Scientist: The target is shikimate kinase from an unclassified Candidatus Omnitrophota bacterium: MRNVVLVGFMGTGKTAVGKELAERLKMKFVDIDDIIEEQQGMEITDIFAKKGEPYFRSVEKGVIKEVSKKTGLIIAAGGGAVIDEENVKNLKSGGIMICLTASPDKILERTKGYVHRPLLNVPDPKRRITELLEKRAQFYARADCQIDTTNLTIEEILQKISEML

The starting minibinder is: ETLLEMFLDQVLKNYAEEMTEAEREMMKEFKEGVKKGTLTKEELRSYADKMFDFFYKQDLDDSEKYFKIYLKKDLGFDYNQ

Here is the predicted structure of the unmutated complex.
């Protein structure tokens, strides 16, 4: 069975959707960030401080390459992972890449209670979300499919994903 | 050495060619203030604003995220307060 790769901005539900999809399809759910932390023996917070972002991206690329060789996985990838075209190529080579999107208003609503979300702790968080989505739209367009989750329940999202498999 | 100090060293090292002279000097001053523990809340906010401008300009959204975490963990500074 091909892999299913979920990408998207925070607040689009990729982890919750990914875990539920994995349970329904009897597939294994993996999060690239979790694999990185296990391999490196430290949290990503520590990696960025001690080793820097370029090092993190190099490790991320290696993990993505190896995970993409496997089959039958539901893979959650960080929003930054799709900026590198080699990561997109590797993820797509073994599966279908699905971008979960949502309107800026819905993302703000879903993330509003998270005081540890630094990108949203600004005077006009809706404008910030809009700018980030516009900046990243070209990279998310690299996915095979997009699902706008703005007005969808998890069940409806899972149904749409199932139709794409 | 705090995670914030280490992080600033990584930024200075990895983005030296992308920094203006003003940005590089600002970050060095910020790091020294963190190391000495001499920064006021107003100074911290001023440096944080300039760091966020740099991260946005360079498309370093993940580094921006972790920077806020280091500010809170190492200095008790909540950027929104």
């Amino acid at each position: 069975m091909r892999n299913v790769v979920l990408v998207g901005f925070m607040g689009t539900g990729k982890t919750a959707v990914g875990k539920e999809l994995a349970e329904r399809l009897k597939m294994k759910f993996v999060d690239i960030d979790d694999i990185i932390e296990e391999q490196q023996g430290m949290e990503i917070t520590d990696i960025f401080a001690k080793k820097g972002e370029p090092y993190f991206r190099s490790v991320e690329k290696g993990v993505i390459k190896e995970v993409s060789k496997k089959t039958g996985l539901i893979i959650a990838a960080g929003g930054g992972a799709v900026i590198d075209e080699e990561n997109v190529k590797n993820l797509k080579s073994g599966g279908i890449m699905i971008c979960l999107t949502a309107s800026p208003d819905k993302i703000l609503e879903r993330t509003k209670g998270y005081v540890h979300r630094p990108l949203l702790n600004v005077p006009d968080p809706k404008r910030r979300i809009t700018e980030l989505l516009e900046k990243r739209a070209q990279f998310y367009a690299r996915a095979d499919c997009q699902i706008d989750t703005t007005n969808l329940t998890i069940e409806e999202i899972l149904q749409k994903i199932s139709e794409m498999l | 050495e705090t995670l914030l100090e280490m992080f600033l060293d990584q930024v200075l090292k990895n983005y030296a060619e992308e920094m203006t002279e003003a940005e590089r000097e600002m970050m060095k001053e910020f790091k020294e203030g963190v190391k000495k523990g001499t920064l006021t809340k107003e100074e911290l906010r001023s440096y944080a604003d300039k760091m966020f401008d740099f991260f946005y300009k360079q498309d370093l959204d993940d580094s921006e995220k972790y920077f806020k975490i280091y500010l809170k963990k190492d200095l008790g500074f909540d950027y929104n307060q």

Where does it sit?

Colleague: Its first and fourth helices meet the target's helical stretch from Ile44 to Arg57, with further contacts around Asn121, Arg128 and Lys135. All structures and binding outcomes here are computed predictions, not assay measurements.

Scientist: What do the binder substitutions F7W, Y56V, Y79E and N80S do?

Colleague: They are predicted to diminish binding sharply. Phe7 originally rests on target Ala49 and Asn80 hydrogen-bonds to target Asn121. The mutant has no reliable placement, so the cause is unclear.

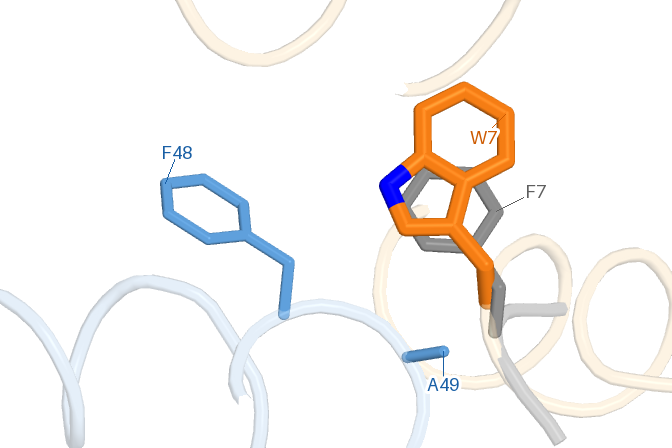
F7W beside target Phe48 and Ala49, with the old side chain gray, the new orange and target residues blue. Throughout, dashed lines are the polar contacts of just the one model drawn; some don't hold up in repeat predictions, and the text doesn't count them.

Scientist: And Q10K with D59E?

Colleague: Predicted binding diminishes. In the first helix, Lys10 loses glutamine's hydrogen bond to the target's Lys50 backbone, and may be repelled by the lysines there. Glu59, in a loop, drops the salt bridge to target Lys135.

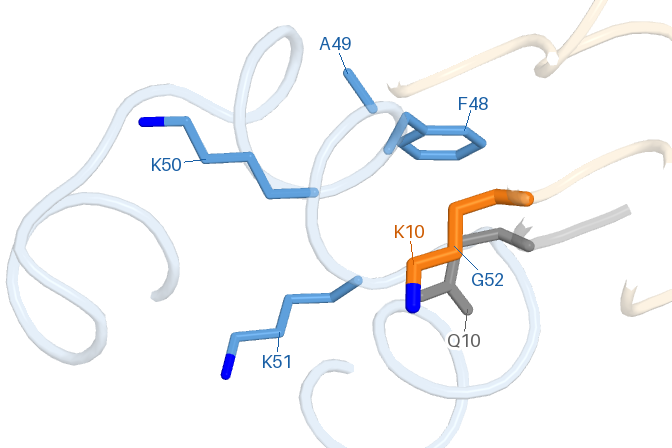
Q10K near target Lys50, Lys51 and Gly52.

Scientist: What about L60Q and E64R?

Colleague: Expected binding diminishes greatly. No dependable pose emerges, but Glu64 pairs with target Arg128 in the incumbent, our best design so far, so arginine might bring repulsion.

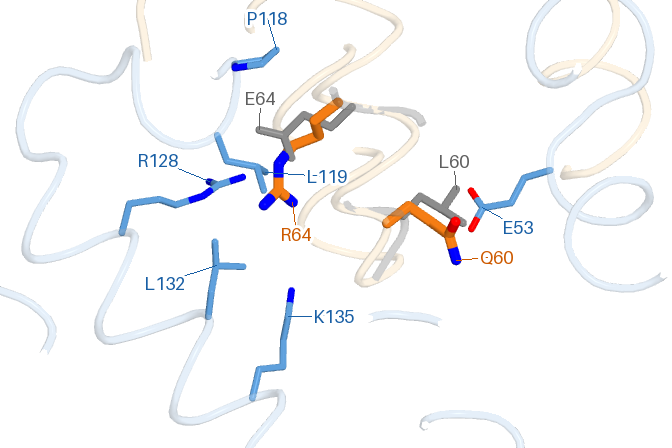
E64R and L60Q overlaid on the incumbent's pose, near target Glu53 and Arg128.

Scientist: How do Q10K, D61P, S63P and Y70L fare?

Colleague: They are predicted to diminish binding severely, leaving the pose uncertain. All replace residues making hydrogen bonds or salt bridges to the target, and prolines could distort the fourth helix.

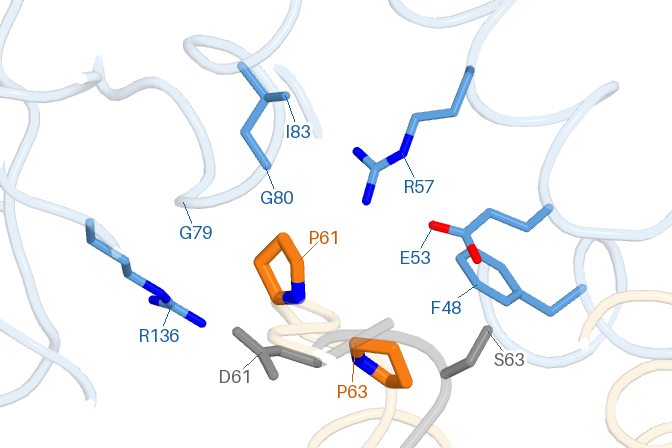
D61P and S63P near target Glu53, Arg57 and Arg136.

Scientist: And Q10K, Y56M, D61E and S63L?

Colleague: Again, modelled binding diminishes steeply, without a trustworthy pose. Leucine cannot reproduce Ser63's hydrogen bond to target Glu53, though that is only one possible cause.

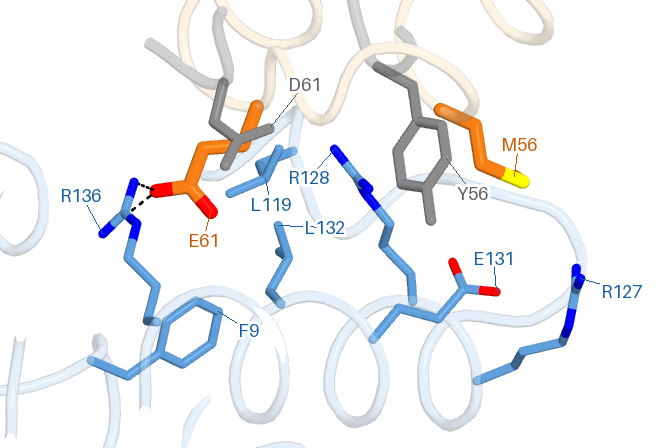
D61E and Y56M near target Arg128, Leu132 and Arg136.

Scientist: What happens with N14Y and Y56F?

Colleague: Predicted binding stays about level, and the incumbent remains. Tyr14 keeps contact with target Pro54 and adds a hydrogen bond to the Lys51 backbone, while Phe56 settles against target Arg128 and Glu131. The extra contacts bring no evident gain.

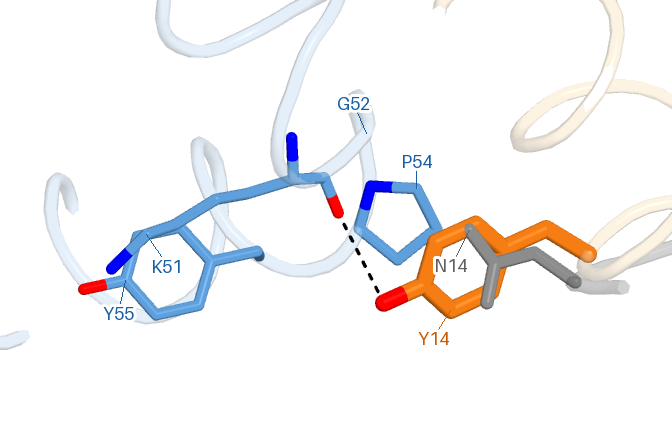
N14Y beside target Lys51, Gly52 and Pro54.

Scientist: What about F7L and K68F?

Colleague: That pair is predicted to diminish binding greatly. Leucine shrinks the side chain facing target Ala49, and phenylalanine cannot make Lys68's hydrogen bonds to the target backbone at Pro118 and Asn121. With the pose unresolved, neither can be singled out.

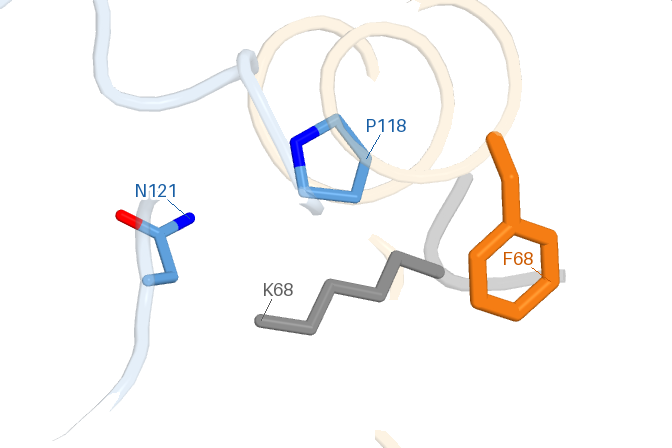
K68F overlaid on the incumbent's pose, near target Pro118 and Asn121.

Scientist: And L3F, M6R, Y15H and E64L?

Colleague: Computed binding diminishes drastically, and no credible complex forms. Met6 lies against target Lys50 in the incumbent, so arginine there may meet an unwelcome like charge.

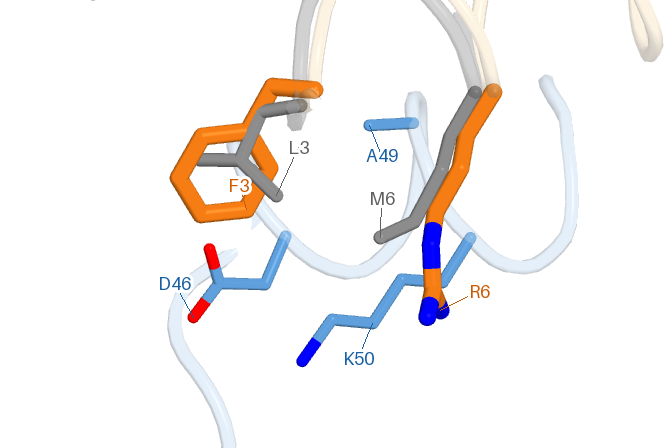
L3F and M6R near target Asp46, Ala49 and Lys50.

Scientist: How about M19I, D62E and K65M?

Colleague: These are predicted to boost binding, making this mutant the incumbent. The contacts don't explain why. Glu62, like aspartate, touches target Phe48 and pairs with Arg57 despite nearby Glu53. Met65 retains the contact with target Pro118, and position 19 stays off the interface.

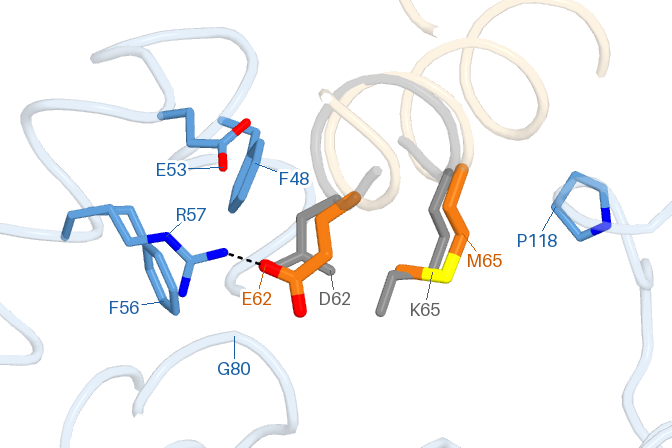
D62E and K65M near target Phe48, Glu53, Arg57 and Pro118.

Scientist: What do Q10E, Y15H, Y66R and N80D do to that?

Colleague: They diminish predicted binding heavily, with no reliable pose. The incumbent's Tyr66 covers target Ile44, Thr45 and Phe48, a largely nonpolar patch that probably suits a ring better than a charge.

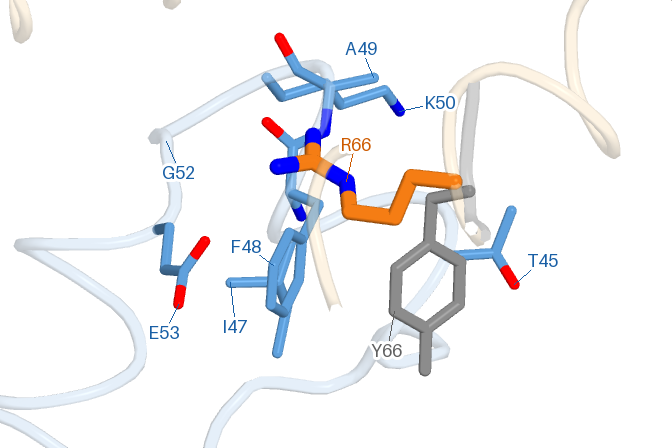
Y66R overlaid on the incumbent's pose, near target Thr45 and Phe48.

Scientist: And D49S, D61E and E64N?

Colleague: The mutant is predicted to diminish binding. Position 49 has no lasting target contact, and Glu61 leans on target Leu132 as aspartate does. The clearest change is that neutral Asn64 gives up the salt bridge to target Arg128, with nothing replacing it.

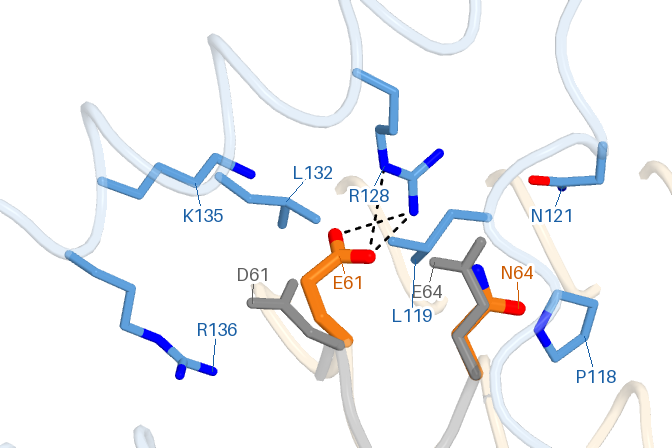
D61E and E64N near target Arg128, Leu132 and Lys135.

Scientist: What about Y56F, E64M and Y70H?

Colleague: Expected binding diminishes sharply, despite new contacts such as Phe56 against target Arg128. Met64 trades the salt bridge to that arginine for contact with target Val122. His70 still hydrogen-bonds to target Thr45, but loses tyrosine's bond to the Ala49 backbone. Either loss could contribute.

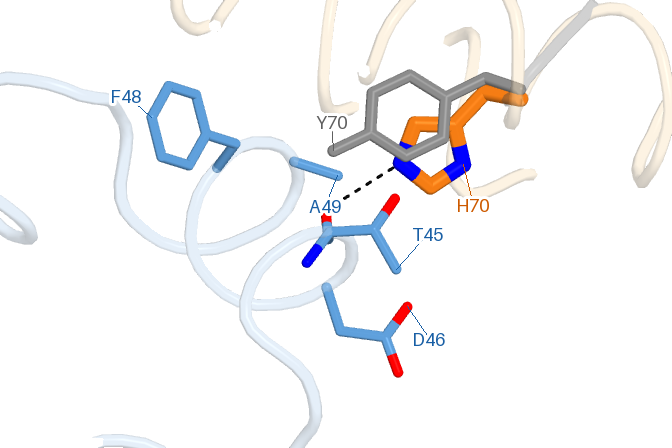
Y70H beside target Thr45 and Ala49.

Scientist: How do M6E, T20S, D61E and K68G fare?

Colleague: Together they boost predicted binding and give a new incumbent. Glu6 puts a complementary charge against target Lys50, Glu61 reaches target Lys135 for a salt bridge, and Ser20 stays clear. Gly68 gives up target Pro118 but bonds to Asn121 through its backbone, while binder Phe52 gains target Val122 and Pro123. D61E also appears in losing mutants, so the credit stays with the combination.

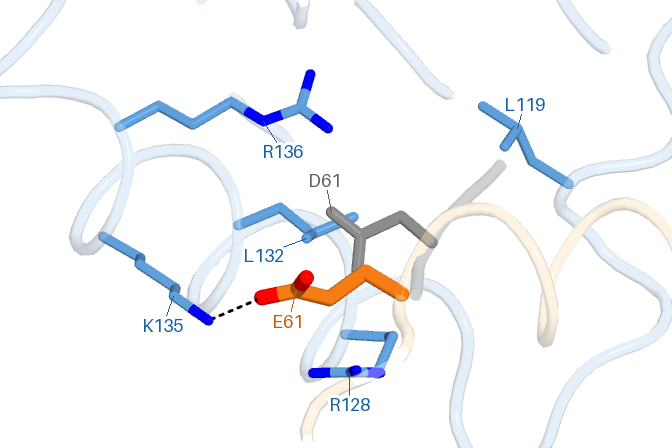
D61E near target Arg128, Leu132 and Lys135.

Scientist: And L3F, E6H, Y70L and Y79F?

Colleague: Modelled binding diminishes, even with a new salt bridge from Lys73 to target Asp46. Phe3 shifts from target Ala49 toward Lys50, which His6 only grazes. Leu70 keeps the packing but loses tyrosine's hydrogen bonds to the target backbone, a plausible cost. Phe79 preserves its predecessor's contacts.

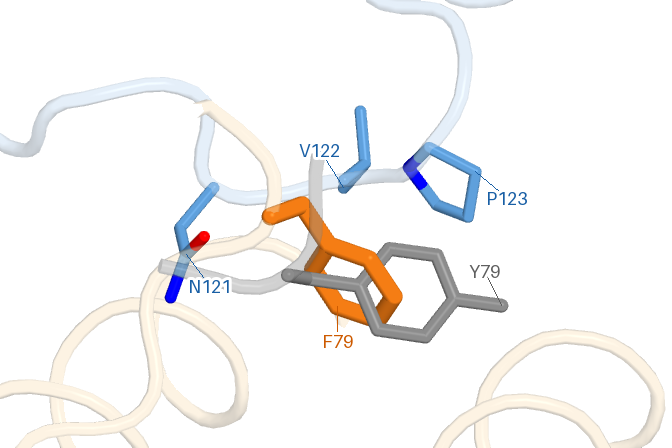
Y79F beside target Asn121, Val122 and Pro123.

Scientist: What about N14H, E64I and F77Y?

Colleague: They are predicted to diminish binding greatly. His14 touches target Pro54 but loses the hydrogen bond to the Lys51 backbone. Ile64 leaves target Arg128 for Val122, with no other acid taking over that salt bridge. Tyr77 keeps the backbone bond to target Asn121.

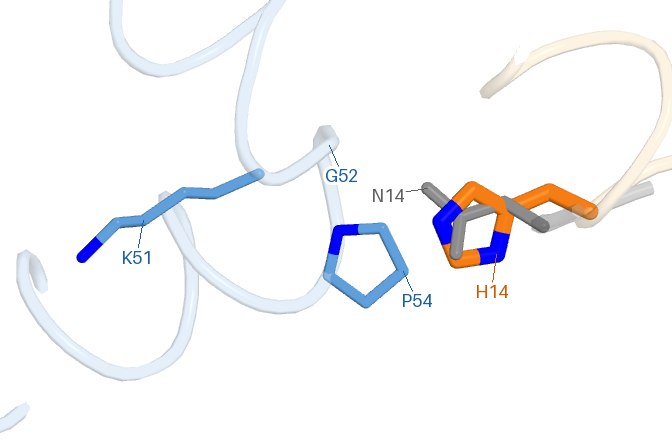
N14H near target Lys51, Gly52 and Pro54.

Scientist: And S63N with E64A?

Colleague: This pair is predicted to boost binding and is carried forward. Asn63 maintains the hydrogen bond to target Glu53. Ala64 merely brushes target Val122, but Glu61 now pairs with target Arg128, and Glu6 with target Lys50. Perhaps Glu64 is dispensable when a neighbouring acid takes over.

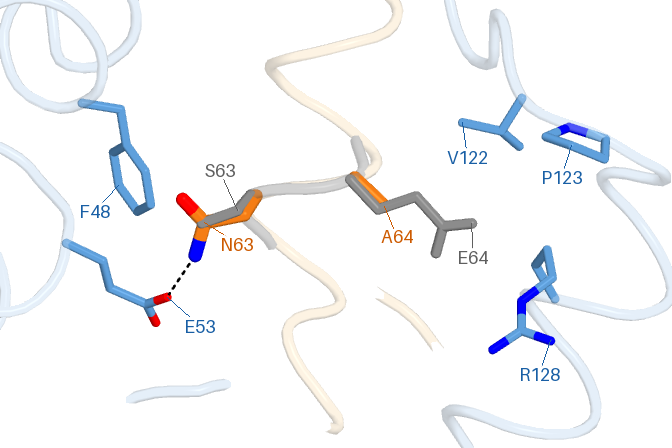
E64A and S63N near target Glu53, Val122 and Arg128.

Scientist: Which design comes out best overall?

Colleague: That one, combining M6E, M19I, T20S, D61E, D62E, S63N, E64A, K65M and K68G. It is predicted to boost binding greatly over the start, with a confidently modelled interface: ETLLEEFLDQVLKNYAEEISEAEREMMKEFKEGVKKGTLTKEELRSYADKMFDFFYKQDLEENAMYFGIYLKKDLGFDYNQ

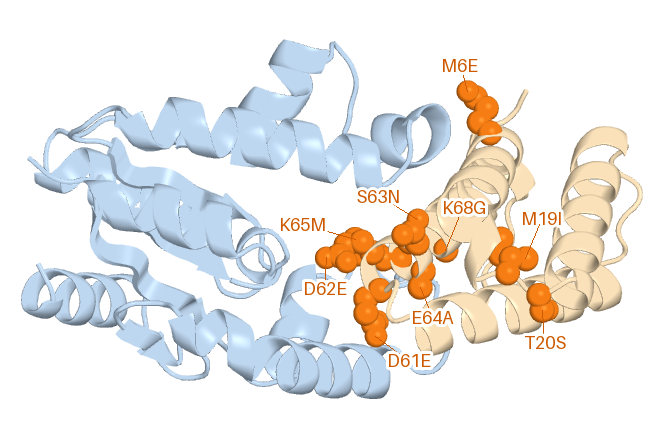
The final complex, with the target pale blue, the binder pale orange and side chains differing from the start as orange spheres.

Scientist: So what does this target want from a binder?

Colleague: The predictions favor acids facing its basic residues: Glu6 at target Lys50, Asp59 at Lys135, Glu61 at Arg128 and Lys135, and Glu62 at Arg57 and Arg136. They favor binder Leu3, Phe7 and Tyr66 covering the target's Ile44 to Ala49 stretch. Binder Gln10 and Tyr70 supply hydrogen bonds to the target backbone, and a small polar residue at 63 bonds to target Glu53. Along the target's Asn121 to Pro123 loop, the best design uses backbone bonds from positions 68, 77 and 79, plus packing from Phe52 and Tyr79.

Since substitutions always come in groups, individual preferences are inferences. Still, the predictions argue against positive charges facing target lysines and arginines, prolines in the fourth helix, replacing binder Phe7, Gln10 or Tyr70, and leaving target Arg128 without an acidic partner.